The target was TusB, a subunit of a sulfurtransferase complex from Pseudomonadota.

Target sequence: MLHIINKATPDASLEQCRTLIDPQQDAVLLMADGVLSALASYAYWPQSLAVFALSRDIEARAINAYLAPHIQIIDDAGFVALTEQHAQSISW

Starting nanobody, numbered sequentially along the chain: QVQLQESGGGLVQAGGSLRLSCAKSGRILSVYAMGWFRQAPGKEREFVAAIRWSDGSANYADSVKGRFTILRDKGMNTAYLQMNSLEPEDTAVYYCAATLAQQLLEQHFNFWGQGTQVTVSS

Predicted complex (target, then binder):
Amino acid sequence: MLHIINKATPDASLEQCRTLIDPQQDAVLLMADGVLSALASYAYWPQSLAVFALSRDIEARAINAYLAPHIQIIDDAGFVALTEQHAQSISW
Amino acid sequence: QVQLQESGGGLVQAGGSLRLSCAKSGRILSVYAMGWFRQAPGKEREFVAAIRWSDGSANYADSVKGRFTILRDKGMNTAYLQMNSLEPEDTAVYYCAATLAQQLLEQHFNFWGQGTQVTVSS
Repeated sequence: MLHIINKATPDASLEQCRTLIDPQQDAVLLMADGVLSALASYAYWPQSLAVFALSRDIEARAINAYLAPHIQIIDDAGFVALTEQHAQSISW
Repeated sequence: QVQLQESGGGLVQAGGSLRLSCAKSGRILSVYAMGWFRQAPGKEREFVAAIRWSDGSANYADSVKGRFTILRDKGMNTAYLQMNSLEPEDTAVYYCAATLAQQLLEQHFNFWGQGTQVTVSS
């Protein structure tokens, strides 16, 4: 399952997302304003989760230096590959 | 999901050579990079080398530069680690890994092989 965070999602909905994640099978993709949940100061995503963020959205917001260190930065080709590797996705 | 299978490990005398292979398999094979990490007994796992899948550009740990070469064959979906001038300090379990991410730190690799033992005798 691919969990997509593509906006400034409310904390309650992010908590629901986190409770549904299977850390061995699922991944999180952060895009658009959703990349703000990757900030180290927010510390939302556990290091055990595969959490990806689109490089163009990180760069557009100038937050690369402030990301939690386990956040994986991918380009558009990586986005396509990630969506192909998961049969189902859900947006939050 | 990308699956990784290492092969080519074994016992070799100091100064010798080995070639490790790592084949990608699964329905979807796209990755940004493949790499090799190693873990000696009692030590933390450390980066050895990585290769960008699109253009074959390589990065190496300082301890292996000039002795190891990472290669990839896109047609075979396989990465190789050619290890020359092996030293006893190269003894470790070698893990193949792959990532979709642009960073090459261990924490950014999500797909891992089961590891292959390399033992270099003096």

All structures and changes in binding described here were computed, and none was measured in the lab.

## Step 1: S30Q/L100T

The binder's S30, in CDR1, grazed target A81, while L100, in CDR3, rested against target F52 and L82. In the prediction, S30Q/L100T appeared highly detrimental to binding, and the starting design remained the template, the best design so far. The variant could not be placed reliably on the target. A short, polar threonine may have been a poor match for that hydrophobic patch, although Q30 could also have contributed.

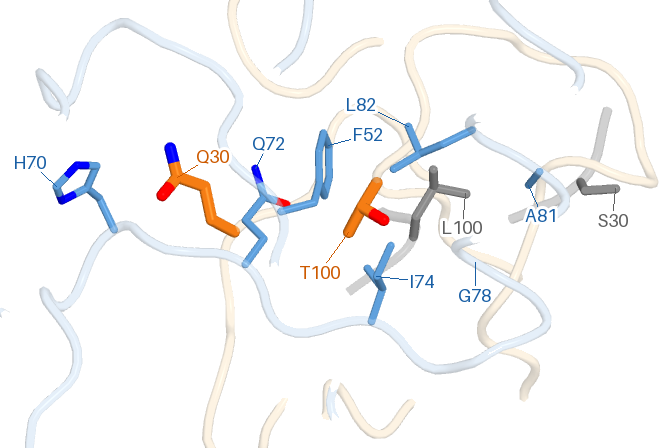
L100T and S30Q near target F52, A81 and L82, with old side chains in gray, new ones in orange and target residues in blue. Here and below, any dashes link polar atoms that lie close in one sampled model; the description keeps to bonds found in a majority of the models.

## Step 2: S30Q/L100V

The same CDR1 substitution, beside target A81, was paired with valine in place of the leucine on target F52 and L82. Under S30Q/L100V, predicted affinity fell sharply, and the template was kept. Again no dependable complex emerged. Valine is nonpolar but shorter than leucine and branched closer to the backbone, so either hydrophobicity alone was insufficient at position 100, or Q30 was harmful, or both.

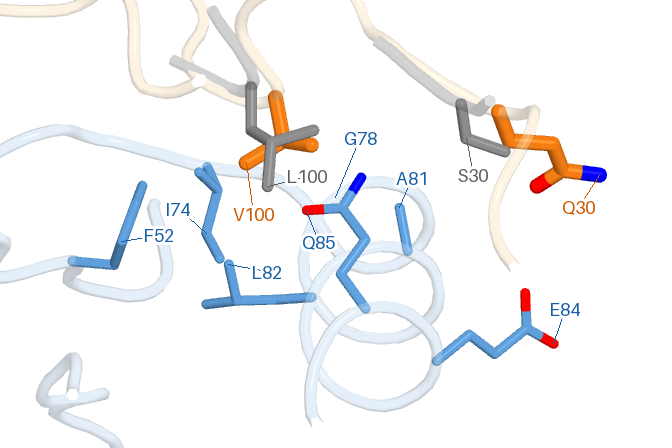
L100V and S30Q near target F52, A81 and L82.

## Step 3: R27N/Q102F

R27 in CDR1 only brushed target E84. Q102 in CDR3 lay against target I73, their backbones joined by a hydrogen bond. Introduced into the template, R27N/Q102F produced a gain in predicted binding and was carried forward.

F102 kept the backbone bond and spread across target S55, I73, I74 and D75, whereas N27 had no consistent contact at this stage. The ring's broader packing was the likelier source of the gain, though the two substitutions were not tested separately.

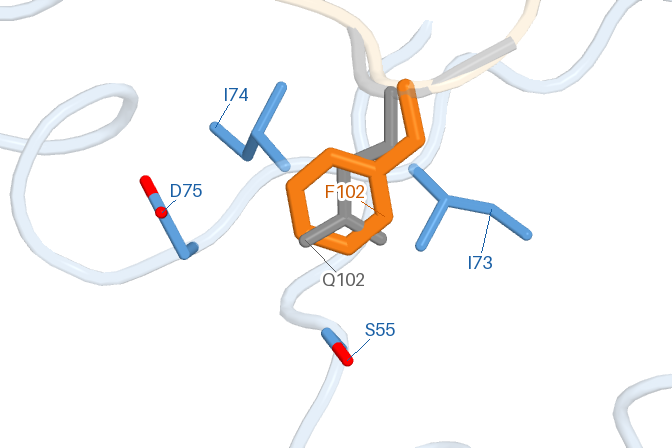
Q102F with target S55, I73, I74 and D75.

## Step 4: Y32K

Y32, in CDR1, had no lasting contact with the target. When we introduced Y32K, we saw tighter predicted binding, and the variant became the template.

K32 formed a salt bridge with target D75. Elsewhere, binder S30 settled against target A77, while L100 and N110 lost their packing with target F52. This lone substitution probably helped because lysine's long, flexible chain brought a positive charge to a carboxylate that tyrosine had left unused.

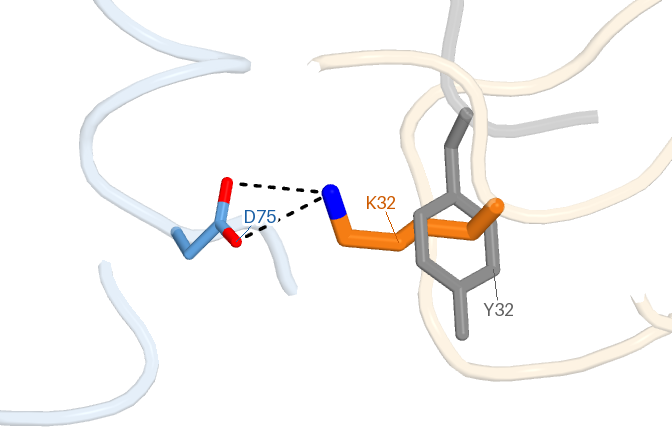
Y32K with target D75.

## Step 5: L105R/H108F

In CDR3, L105 skimmed target P69, while H108 hydrogen-bonded to that proline's backbone and leaned on target Q72. The L105R/H108F variant was compared with the template, and its predicted binding was judged better. Both substitutions were kept.

R105 now bonded to the target's P69 backbone, and F108 covered target H70 and Q72. Binder Q107 let go of target P69 and H70, while binder Q1 gained a hydrogen bond to the backbone of target E84. The pair seemed to divide histidine's work, with arginine donating the hydrogen bond and phenylalanine supplying the packing.

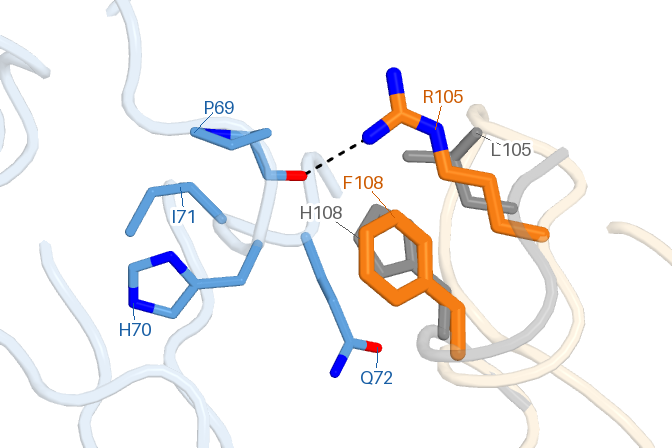
H108F and L105R along target P69, H70, I71 and Q72.

## Step 6: L104M/N110T

L104 made no regular target contact, and N110 lightly touched target F52, Q72 and Q85. Within the binder's CDR3, L104M/N110T had an essentially neutral influence on predicted binding and was not adopted. Neither new side chain engaged the target steadily. Binder F102 regained packing with target S55, and binder Q1 lost packing with target E84. Positions 104 and 110 apparently contributed little in this template.

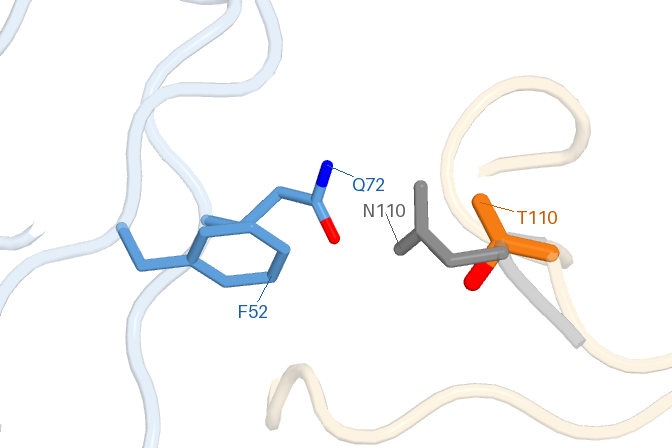
N110T near target F52 and Q72.

## Step 7: A101H

The small A101 of CDR3 sat against target Q72. A101H appeared severely detrimental to modelled binding, so alanine stayed. No trustworthy bound arrangement was found. Because position 101 adjoined the backbone pairing between binder F102 and target I73, a bulky imidazole may have crowded a spot where the chains needed to approach closely.

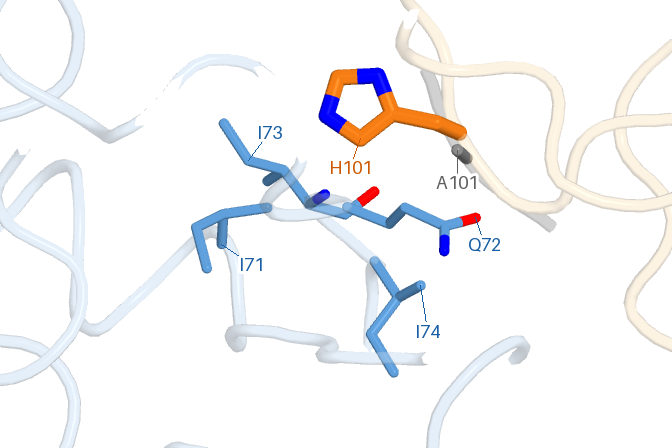
A101H beside target I71, Q72, I73 and I74.

## Step 8: N27R/F102L/R105L/N110T

By now, binder N27 bonded to the backbone of target A77 and contacted A81. F102 lay across target I73, I74 and D75, R105 bonded to target P69, and N110 made only glancing contacts. Under N27R/F102L/R105L/N110T, computed affinity dropped steeply, and the template stood.

R27 and L105 had no steady partners, L102 kept its backbone bond but fell short of target D75, and binder Q1 lost its hold on target E84. Several losses probably added up, with N110T the least suspect given step 6.

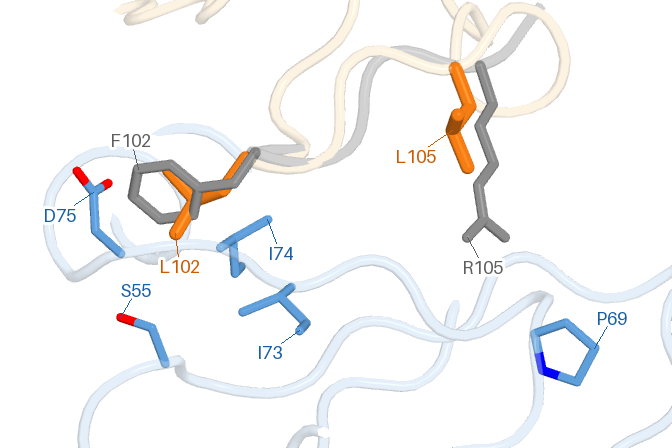
F102L and R105L with target S55, P69, I73, I74 and D75.

## Step 9: L29I/F111Y

L29 in CDR1 grazed target A77, and F111 in CDR3 rested on target Q85. Introduced into the template, L29I/F111Y produced almost no net change in predicted binding and was set aside. I29 packed against target A77 and Y111 added a hydrogen bond to target Q85, but binder Q1 lost its bond to the target's E84 backbone. These changes may have cancelled, and an exposed hydrogen bond often adds little because it replaces one with water.

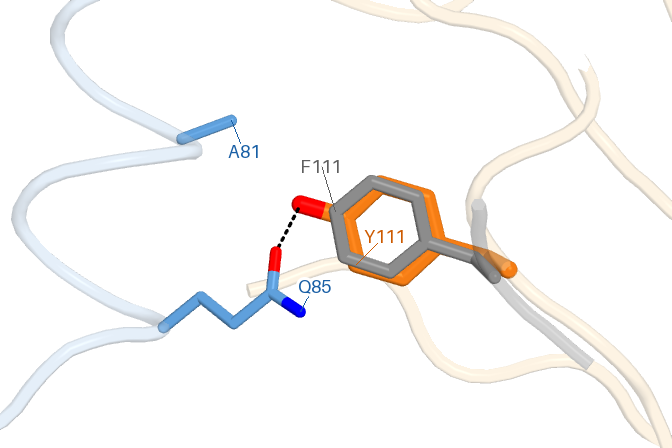
F111Y with target A81 and Q85.

## Step 10: I28T/A58T/L104M/Q107N

I28 in CDR1, A58 in CDR2, and L104 and Q107 in CDR3 all lacked persistent target contacts. When we introduced I28T/A58T/L104M/Q107N, the model showed tighter binding, and all four entered the template. The new residues had no persistent contacts either, so the contacts did not explain the gain, and no single substitution could be credited.

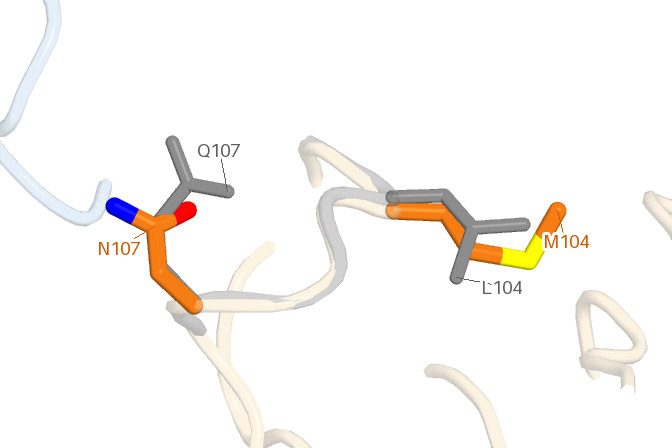
Q107N and L104M, with no target residue close enough to be drawn.

## Step 11: F108L/F111V

Two CDR3 rings were replaced: F108, lying on target H70 and Q72, and F111, on target Q85. Set against the template, F108L/F111V was predicted to bind far worse and was dropped.

L108 retained only target Q72, V111 had no stable contact, and binder L100 came away from target A81 and L82. The smaller side chains probably covered too little surface and may also have left the rest of the loop less well supported.

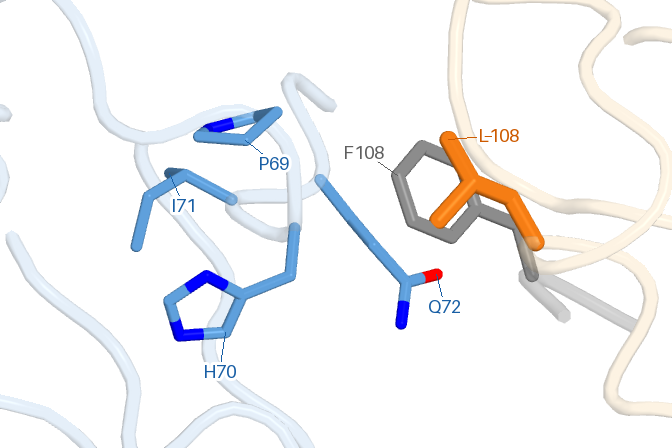
F108L along target P69, H70, I71 and Q72.

## Step 12: L29V/K32I

Binder L29 just reached target A77, and K32 held the salt bridge to target D75. Within CDR1, L29V/K32I strongly disfavored predicted binding, leaving the template unchanged.

V29 touched the target as lightly as leucine had, but I32 merely brushed target D75, and binder N27 lost its bond to the target's A77 backbone. Together with step 4, this pointed to the missing positive charge as the main cause.

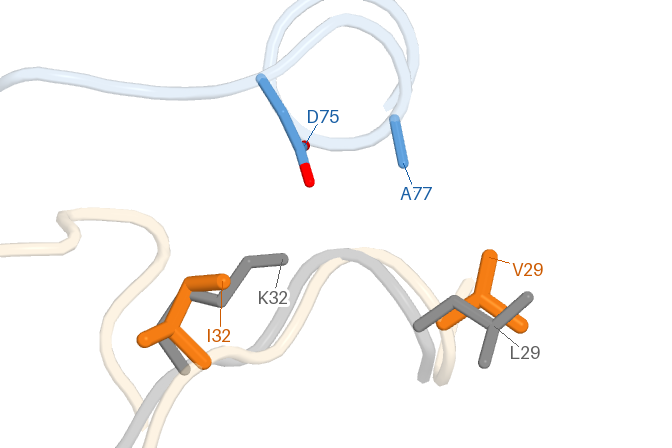
K32I and L29V with target D75 and A77.

## Step 13: N27Y/S30Q

In CDR1, N27 bonded to the backbone of target A77 and lay against A81, while S30 also contacted target A77. N27Y/S30Q appeared very detrimental to predicted binding and was not kept.

Y27 instead packed and hydrogen-bonded with target E84, and Q30 spread over target A77, G78 and A81. These new contacts did not account for the loss. Possibly the larger residues fitted less comfortably against the helix, or asparagine's backbone bond was worth more than its replacements.

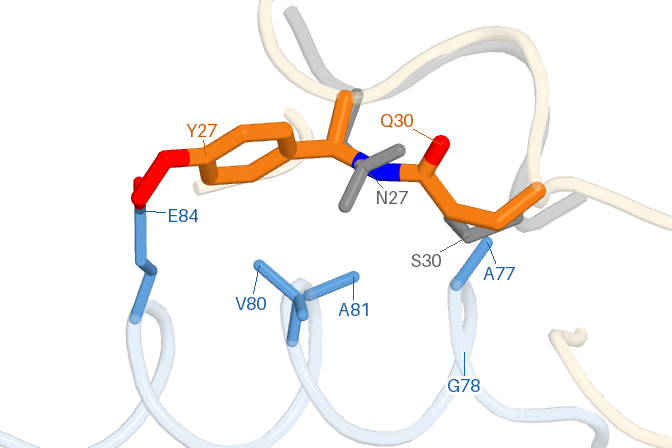
N27Y and S30Q with target A77, G78, A81 and E84.

## Step 14: T99S/F102L/F108D/F111L

In CDR3, T99 skimmed target Q72, F102 covered target S55 and I73 through D75, F108 covered target H70 and Q72, and F111 met target Q85. Under T99S/F102L/F108D/F111L, expected affinity moved far downward, and the template was retained.

L102 contacted only target I73 and D108 only target Q72, although L111 still reached target Q85. New hydrogen bonds from binder V2 to target Q85 and from R105 to target I71 apparently could not make up for the reduced aromatic packing.

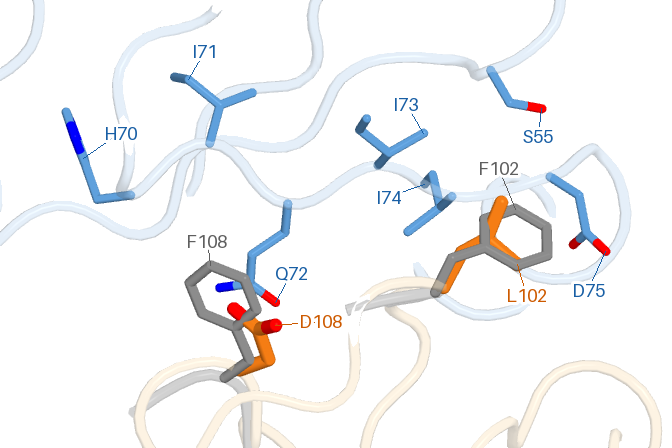
F102L and F108D with target S55 and H70 through D75.

## Step 15: N27K/L100Y/R105Y/F111Y

Binder N27 and R105 bonded to the target backbone at A77 and P69 respectively, L100 sat on target A81 and L82, and F111 on target Q85. Introduced into the template, N27K/L100Y/R105Y/F111Y produced a loss in computed binding and was not carried forward.

K27 formed a salt bridge with target E84, and Y100 contacted target G78, A81 and Q85, hydrogen-bonding to the last but leaving L82. Y105 and Y111 made only faint contact, while F108 added target I71. The new interactions seemingly did not repay the two bonds to the target backbone and the lost packing.

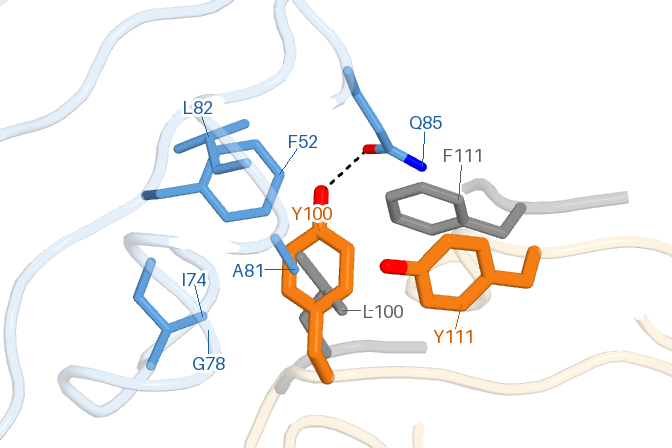
L100Y and F111Y with target G78, A81, L82 and Q85.

## Step 16: N110P

In this template, N110 of CDR3 hydrogen-bonded to target Q72. When we introduced N110P, predicted binding became much looser, so asparagine remained. P110 lost that bond and only grazed target Q85. Since threonine had been tolerated in an earlier template without steady contact, the likelier problem was proline itself, which restricts the backbone and removes its amide hydrogen.

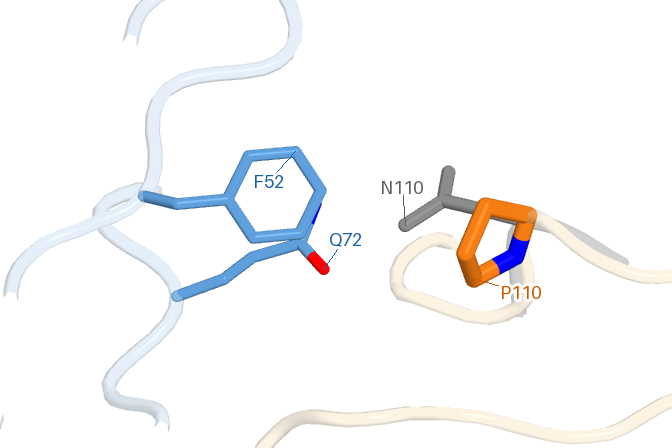
N110P near target F52 and Q72.

## Step 17: L29Y/L100S/R105T/N110R

Binder L29 brushed target A77, L100 packed against target A81 and L82, and R105 and N110 bonded to target P69 and Q72 respectively. The L29Y/L100S/R105T/N110R variant was weighed against the template, and its modelled binding was judged far worse. It was discarded.

Its placement was too uncertain to reveal contacts. Serine may have emptied the hydrophobic site at position 100, and threonine lacked arginine's reach at 105, but the four effects could not be separated.

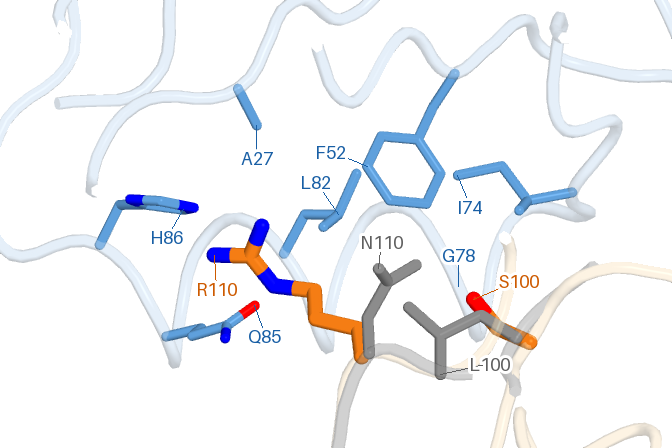
L100S and N110R, laid onto the template's pose, near target F52, I74, L82 and Q85.

## Step 18: T99I/F102R/R105P/F108P

Binder T99 lightly touched target Q72, F102 covered target S55 and I73 through D75, R105 bonded to target P69, and F108 lay on target H70 and Q72. Within CDR3, T99I/F102R/R105P/F108P heavily disfavored predicted binding and was rejected. No credible complex was obtained. Removing two rings and a hydrogen bond donor while adding two prolines probably disrupted both the loop's contacts and its shape.

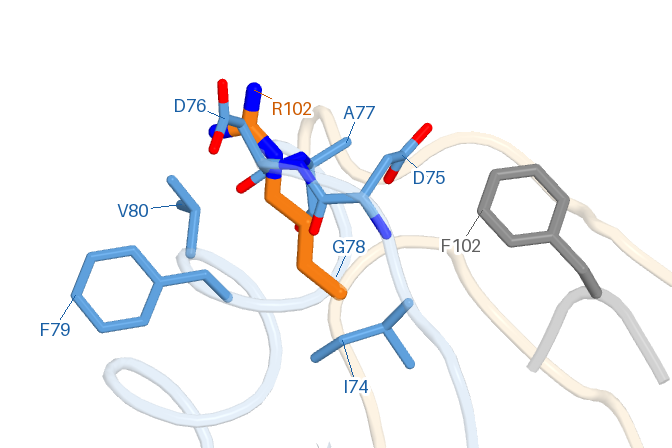
F102R, laid onto the template's pose, near target I74, D75, D76 and A77.

## Step 19: N27R/L29F/F108H/N110T

In CDR1, N27 engaged target A77 and A81, and L29 grazed A77. In CDR3, F108 covered target H70 and Q72, and N110 bonded to the latter. N27R/L29F/F108H/N110T appeared strongly detrimental to computed binding, and the template was kept.

R27 lay along target V80, A81 and E84, forming a salt bridge with E84 but no bond to A77. F29 remained marginal, H108 lost target H70, and T110 moved onto target F52. As in steps 13 and 15, reaching target E84 from position 27 seemed unable to offset the accompanying losses.

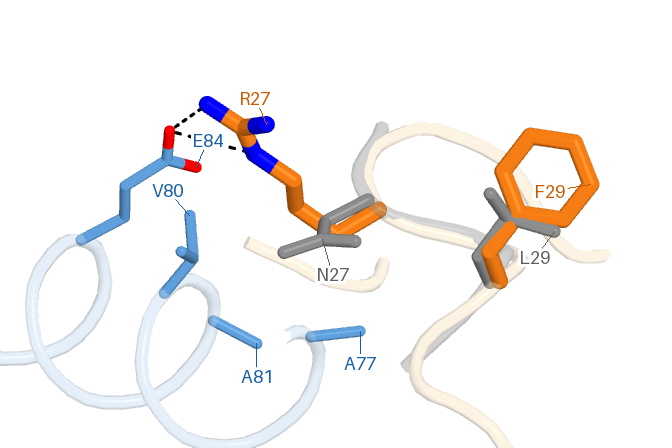
N27R and L29F with target A77, V80, A81 and E84.

## The resulting design and what TusB favored

The best design was the template from step 10, predicted to bind far better than the start and modelled with a confident interface. It carried R27N/I28T/Y32K/A58T/Q102F/L104M/L105R/Q107N/H108F.

Final sequence: QVQLQESGGGLVQAGGSLRLSCAKSGNTLSVKAMGWFRQAPGKEREFVAAIRWSDGSTNYADSVKGRFTILRDKGMNTAYLQMNSLEPEDTAVYYCAATLAFQMRENFFNFWGQGTQVTVSS

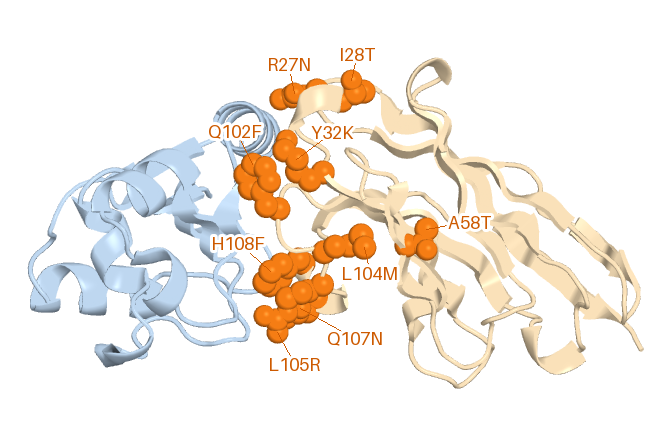
The whole final complex, with the target in pale blue, the binder in pale orange and side chains that differ from the start as orange spheres.

The predictions favored a CDR3 running closely along target P69 through D75, combining hydrogen bonds to the target backbone with aromatic packing. That meant a small alanine at binder position 101, phenylalanines at 102 and 108, and a long hydrogen bond donor, arginine, at 105. Binder Q103 bonded to the backbone of target I71 and I73, though it was never varied. Against the target's helix, the favored binder residues were leucine at 100 and an aromatic ring at 111.

In CDR1, the clearest preference was for lysine at 32, opposite target D75. Compact polar residues at 27 and 30 also seemed to suit the surface around target A77, although that evidence came only from combined substitutions.

The predictions argued against bulk at 101, proline at 110 and loss of the charge at 32. With less certainty about individual causes, they also disfavored shortening L100, replacing the CDR3 rings with smaller or charged side chains, and enlarging residues 27 and 30, even when doing so created new contacts.